The target was magnesium chelatase from Planococcaceae, possibly a single domain of it: MRVVTDITSYVLSVGLNGMKGQIIKVEATVRNDKEQCVIIGLPDTSIKESKERILNCLHALGQDIDMKKITIHLSPADVKKQGTSYDAAMLLAVLQAMSKNPVPISDKTCIIAALTLDGHLTTFHSMIPTIHQAILLGFKQIYLPPLNYLYLHKQQILN

The starting design was a 93-residue minibinder: SNNGGYVELPGGIVFSVLEFDPNLKTPAEALNKIKETQFAIAEKDKKNAKKDFDQMKEILRTLIKEAKDEEEKKKLEKLLEQVKEKEREFEAQ

In silico complex, binder last:
Amino acid sequence: MRVVTDITSYVLSVGLNGMKGQIIKVEATVRNDKEQCVIIGLPDTSIKESKERILNCLHALGQDIDMKKITIHLSPADVKKQGTSYDAAMLLAVLQAMSKNPVPISDKTCIIAALTLDGHLTTFHSMIPTIHQAILLGFKQIYLPPLNYLYLHKQQILN
Amino acid sequence: SNNGGYVELPGGIVFSVLEFDPNLKTPAEALNKIKETQFAIAEKDKKNAKKDFDQMKEILRTLIKEAKDEEEKKKLEKLLEQVKEKEREFEAQ
């Protein structure tokens, strides 16, 4: 007997169209199938390159992606999207879809962070106006890269 | 933020959390809440710091021009001066 199990998760992020923010819904589905990662929406070239960063992050986090098809949908499809501002939202949606115990994330929470090539959360260009637009769009929480690394580094040097 | 400032989610991924009081409805209050975050971002990414300061100043100038409430306008003008002062400190490094 063949059993196919689909697990879907979504998170929210924010994209800029000029200086105006647009809510971006990021959905991920993970199913047992030949190993594959597909990103669907209106991504520019740098969003499509996000696949490699996401897979590297999953590896670095010890996630077993063998025999899994990962499908990621960014909506709305007809909005111009900046390439790196959605990376962390895509990663989180995948991690939630792979989790046996996903954590509920409010629809008043959005994810604004990029990924490095070696799989760490990082800042990106235009991050400040993106955060501002998220506030104006009515989000109550924003998940960001860990921002105290510079502060902690300075404290370690002084010690 | 008073909540410790971090969240760990499935898979061990960790985020900083920026939280907002839903009763803070004005742009000046929102921008004041992200001021520390803005400055931390500028220090982490020196190459983009000038452009980030310019973008924040443009946002503030637009909001000052559009402000209908005089108290809100004064708060925005004070924030613009704080951003200009921080930019000068950054350039002096």

The site had three parts. Target residues Lys140 to Leu144 offered a backbone edge that paired with the binder's second strand. Beside it, a hydrophobic patch including target Leu92, Ile111, Leu121 and Tyr143 received side chains from both binder strands, while the target helix carrying Ile128, His132 and Ile135 met the binder's helices.

All structures and binding effects described here were predicted by computation, and none was measured. Each round made two replacements in the best design so far, and these were carried forward only if the variant ranked higher.

## Round 1: Val7 and Pro10

The binder replacements were Val7 to Ile and Pro10 to Val. Val7, in the first strand, had rested on target Tyr143, and Pro10, in the following loop, on target Gln96, Ser99 and Val103. The pair amounted to a large predicted loss for binding. The variant could not be placed reliably on the target. Proline may have shaped the turn between the strands, but neither replacement was tried alone.

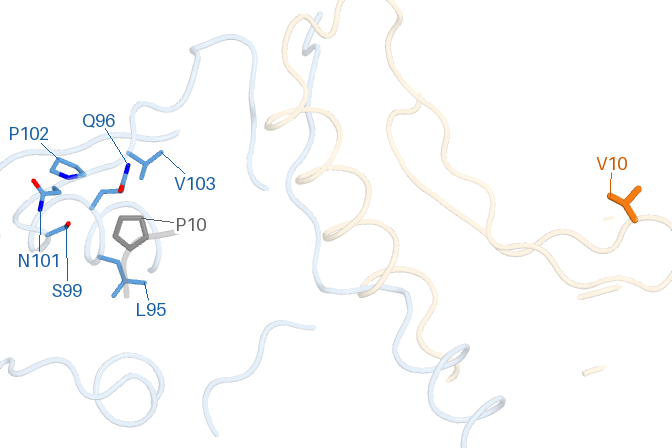
Pro10 (gray) to Val (orange), overlaid on the earlier pose, with target residues including Gln96, Ser99 and Val103 in blue. Throughout, dashed lines are the polar contacts of just the one model drawn; the description keeps to bonds found in a majority of the models.

## Round 2: Glu19 and Ile34

Glu19 to Asp shortened a strand residue hydrogen-bonded to target Gln141, and Ile34 to Trp enlarged a first-helix residue lying against target Ile131, His132 and Ile135. Against the best design so far, this set was computed to underperform. Asp19 kept the hydrogen bond, but Trp34 found no stable contact, and neighbouring helix contacts disappeared as the binder shifted. The indole was probably too bulky.

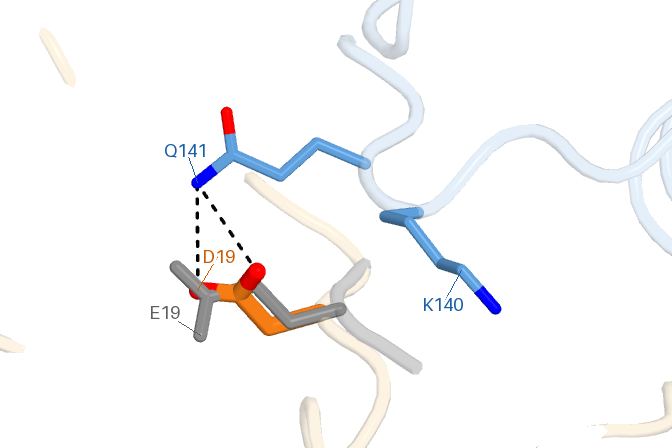
Glu19 to Asp, beside target Lys140 and Gln141.

## Round 3: Phe20 and Met56

Phe20 to Val came with Met56 to Gln. Phe20, ending the second strand, had touched target Ile135, Lys140 and Ile142, while Met56, in the second helix, had touched target Ile128. With both introduced, predicted binding held about steady. Val20 kept those partners and its backbone bond to target Lys140, and added target Phe139. In the shifted pose, Gln56 met target Ile157. A smaller hydrophobic residue apparently sufficed at position 20.

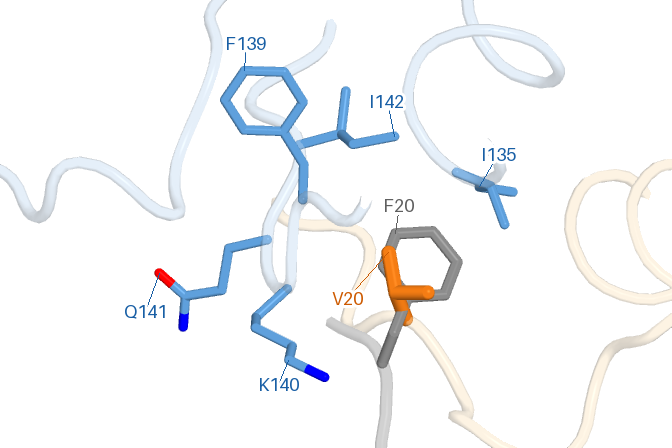
Phe20 to Val, among target Ile135, Phe139, Lys140 and Ile142.

## Round 4: Phe20 and Lys51

Phe20 to Ile altered the same contact with target Ile135, and Lys51 to Val replaced a second-helix residue leaning on target His125. In the prediction, this was essentially a non-event for binding. Ile20 retained the backbone bond, while Val51 lost target His125 and binder Ile41 slipped off target Met127. Those two contacts seemed dispensable.

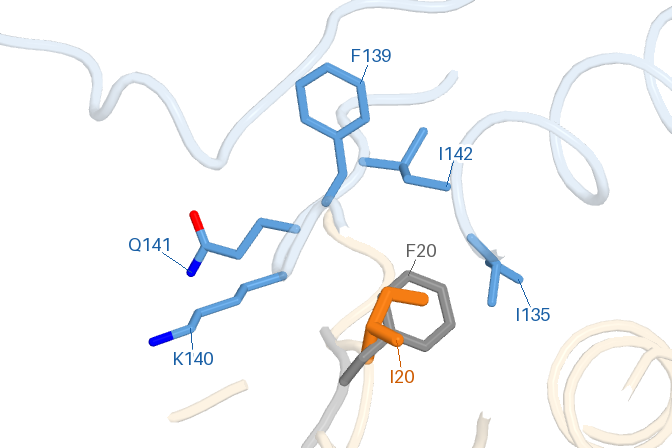
Phe20 to Ile, near target Ile135, Phe139 and Lys140.

## Round 5: Phe15 and Leu31

Phe15 to Ile was paired with Leu31 to Gln. Phe15 had reached from the second strand to target Ala88, Leu92, Ile111, Leu121, Tyr143 and Leu144, and Leu31 from the first helix to target His132. The set's computed standing was far below the best design so far. No dependable pose emerged. Isoleucine may have fitted the hydrophobic patch poorly, although the polar glutamine could also have contributed.

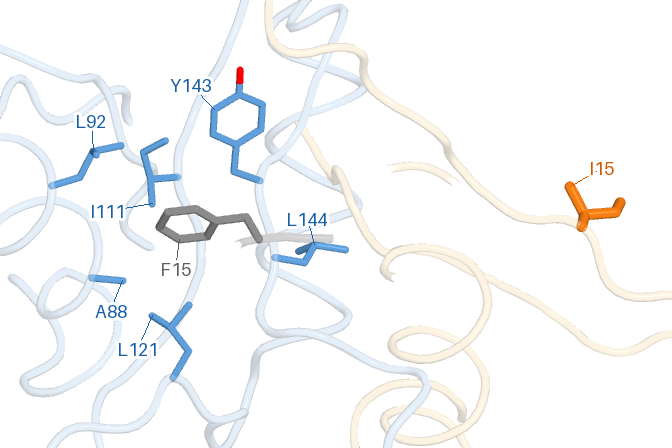
Phe15 to Ile, overlaid on the earlier pose, among target Leu92, Ile111, Leu121 and Tyr143.

## Round 6: Glu43 and Asn48

Glu43 to Met, in the first helix, and Asn48 to Gln, in the following loop, changed residues with no lasting target contact. Introducing them gave looser predicted binding. Neither new side chain engaged the target, and the binder shifted, losing its Ile41 and Lys51 contacts with target Met127 and His125. Round 4 had tolerated those losses, so the contacts did not explain this result.

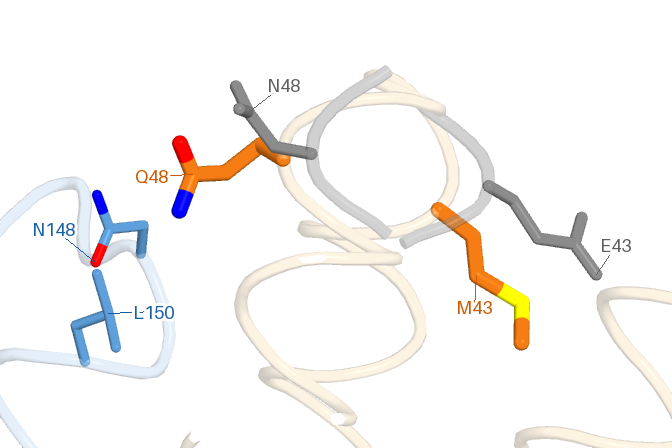
Glu43 to Met and Asn48 to Gln, with the old binder overlaid on the new pose and target Asn148 and Leu150 shown.

## Round 7: Phe15 and Ile41

Phe15 to Ser replaced the ring in the hydrophobic patch, and Ile41 to Met changed a first-helix residue touching target Thr123, Met127, Ile128 and Leu147. Together they were a predicted loss for binding. Ser15 hydrogen-bonded to the backbone of target Leu144 but made none of the ring's hydrophobic contacts, and Met41 lost target Leu147. A polar bond probably could not repay the lost burial.

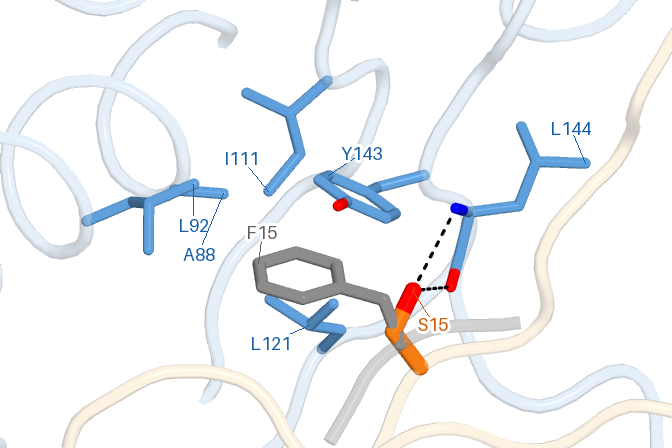
Phe15 to Ser, with target Leu92, Ile111, Tyr143 and Leu144.

## Round 8: Ser16 and Val17

Ser16 to Leu and Val17 to Phe altered the middle of the second strand. Ser16 had hydrogen-bonded to the target backbone at Leu144, Pro145 and Leu147, and Val17 had touched target Gln141 and Tyr143. This set underperformed the best design so far in the prediction. Leu16 kept only the main-chain bond and packing with target Leu144, Phe17 lost target Gln141, and the pose moved. The missing hydroxyl and the added bulk were both plausible causes.

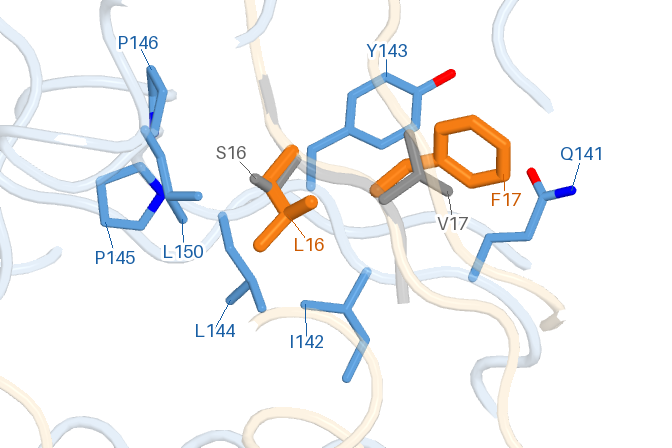
Ser16 to Leu and Val17 to Phe, along target Gln141 to Pro146.

## Round 9: Val17 and Glu19

Val17 to Thr added a hydroxyl where valine had met target Gln141 and Tyr143, while Glu19 to Leu replaced the carboxylate bonded to that glutamine. With these in place, modelled binding was much looser. No trustworthy pose remained to inspect, but reversing the polarity of both positions may have mismatched them with the target strand.

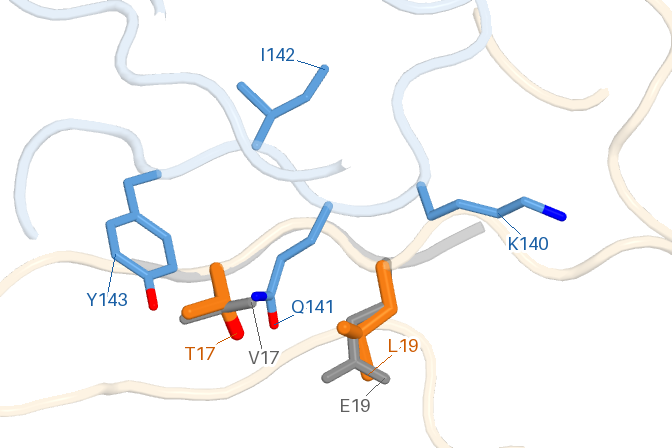
Val17 to Thr and Glu19 to Leu, beside target Lys140 to Tyr143.

## Round 10: Val7 and Phe15

Val7 to Tyr and Phe15 to Leu changed two residues that had shared target Tyr143 in the hydrophobic patch. The prediction read as a large loss for binding. The binder's placement was uncertain. Leucine may have been a poor substitute for the flat ring, or tyrosine may have crowded its neighbours.

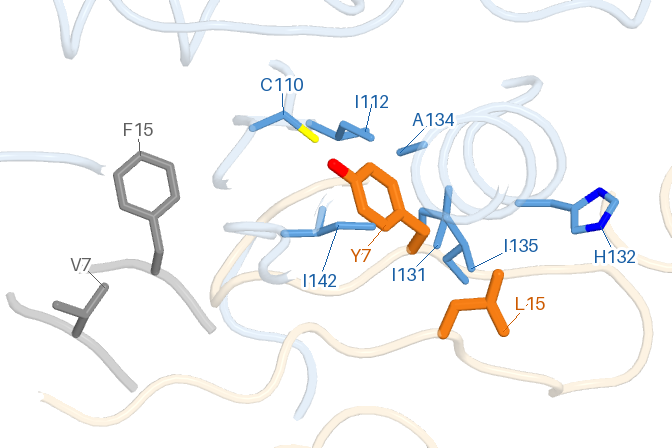
Val7 to Tyr and Phe15 to Leu, overlaid on the earlier pose, with target Cys110, Ile112, Ile131 and Ile142 among those drawn.

## Round 11: Phe20 and Lys51

Phe20 to Ile, against target Ile135, was now combined with Lys51 to Glu, which reversed the charge touching target His125. The set's computed standing roughly matched the best design so far. Ile20 held target Ile135 and Lys140, and Glu51 gained a hydrogen bond to the histidine. Since variants with lysine, valine and glutamate fared alike, position 51 appeared permissive.

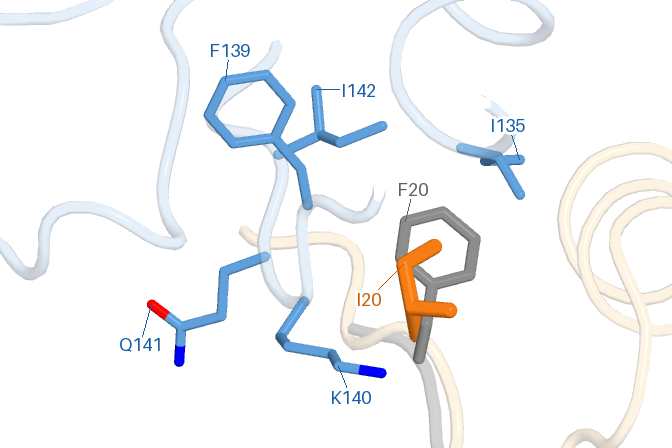
Phe20 to Ile, with target Ile135, Lys140 and Ile142.

## Round 12: Phe15 and Leu18

Phe15 to Ile, in the hydrophobic patch, accompanied Leu18 to Phe. Leu18 had paired its backbone with target Ile142 and laid its side chain on target Leu144. Introducing both gave far looser predicted binding. No reliable pose was found. Every variant lacking Phe15 had fallen behind, suggesting that the ring mattered, though each carried a second replacement.

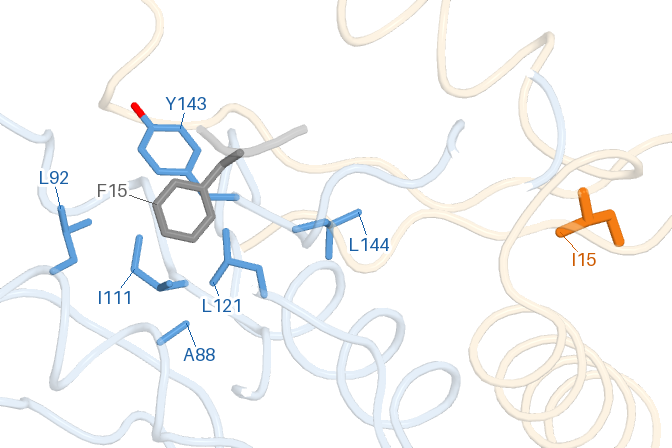
Phe15 to Ile, overlaid on the earlier pose, near target Ala88, Leu92, Leu121 and Leu144.

## Round 13: Leu9 and Leu31

The replacements were Leu9 to Tyr and Leu31 to Phe. Leu9, in the first strand, had touched target Leu92, Val103 and Tyr143, and Leu31 had touched target His132. The pair was a large predicted gain for binding and was carried forward. Tyr9 exchanged target Tyr143 for Ile105, and Phe31 stayed on the histidine. Binder Lys44 and Gln55 also reached target Thr123 and Ile128, respectively. An aromatic ring may have suited the imidazole better than leucine did, but this round could not apportion the credit.

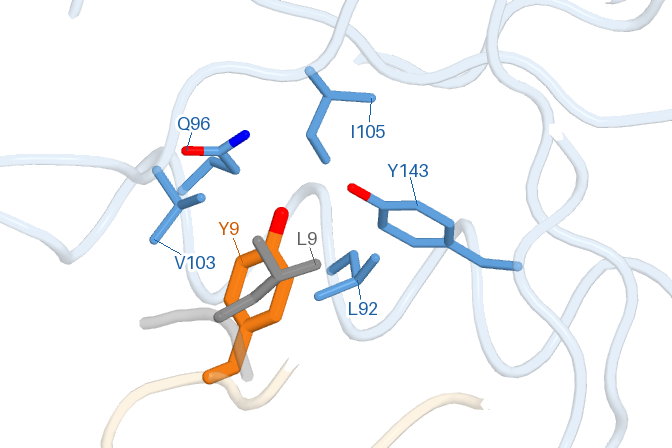
Leu9 to Tyr, among target Leu92, Val103, Ile105 and Tyr143.

## Round 14: Tyr9 and Asp52

Tyr9 to Leu restored the earlier residue where tyrosine had touched target Leu92, Val103 and Ile105. Asp52 to Phe replaced a second-helix carboxylate lying against target Ile128. This set was computed to outperform the best design so far and took its place. Leu9 regained target Tyr143, and Phe52 contacted both Phe124 and Ile128 of the target. A ring probably suited that nonpolar surface better than a charge, and Tyr9 was evidently not needed for a high ranking.

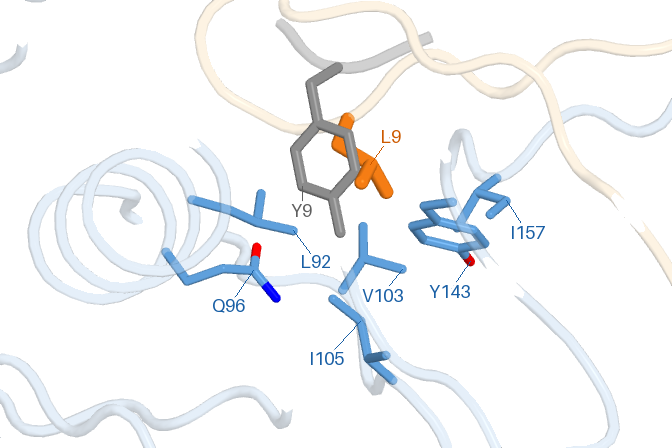
Tyr9 to Leu, with target Leu92, Val103, Ile105 and Tyr143.

## Round 15: Asn2 and Ala40

Asn2 to Ile changed a loop residue that had only grazed target Lys154 and Gln155, and Ala40 to Met a first-helix residue resting on target Leu147 and Tyr149. With both introduced, predicted binding stayed about level, and neither was kept. Ile2 merely brushed target Leu144 and Leu147, while Met40 retained only the latter. The extra hydrophobic surface apparently found little to bury.

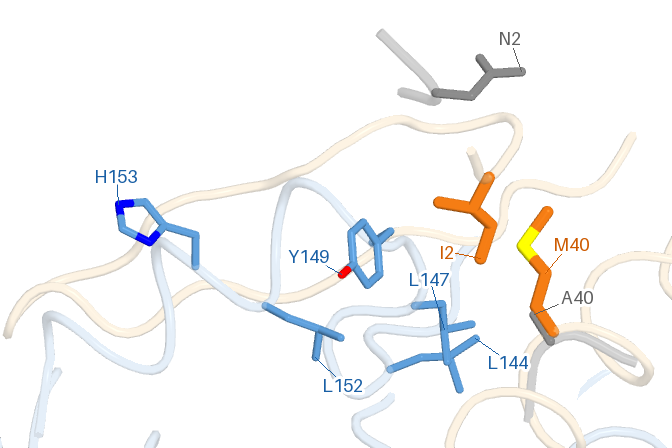
Asn2 to Ile and Ala40 to Met, near target Leu144, Leu147 and Tyr149.

## What the target asked of a binder

The best design overall came from round 14: SNNGGYVELPGGIVFSVLEFDPNLKTPAEAFNKIKETQFAIAEKDKKNAKKFFDQMKEILRTLIKEAKDEEEKKKLEKLLEQVKEKEREFEAQ

It differed from the start only by Leu31 to Phe and Asp52 to Phe, which together gave far better predicted binding and a confidently modelled interface.

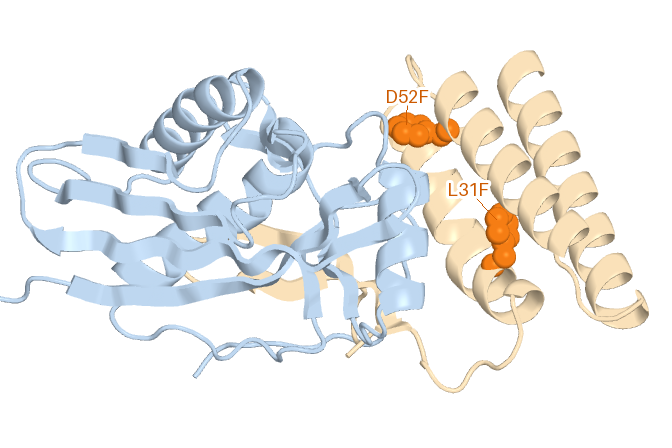
The final complex, with the target in pale blue, the binder in pale orange and the changed side chains, Phe31 and Phe52, as orange spheres.

The predictions favored a binder strand whose backbone paired through Ser16, Leu18 and Phe20 with target Leu144, Ile142 and Lys140. Along it they favored a small hydroxyl at 16, a compact nonpolar residue at 17 and a hydrogen-bonding partner for target Gln141 at 19. The hydrophobic patch was best served by the binder's Phe15, flanked by Val7, Leu9 and Ile13, with Pro10 in the turn. On the helices, the favored arrangement set Phe31 against target His132, Ile34 against target Ile135, and Phe52 against target Phe124 and Ile128.

Binder position 20 accepted smaller branched hydrophobic residues, and position 51 accepted either charge or none. The predictions disfavored variants that replaced Phe15, altered Val7 and Pro10, put bulky residues at 16 and 17 or at 34, or reversed the polarity of 17 and 19. Because replacements came in pairs, these preferences remained inferences for any single position.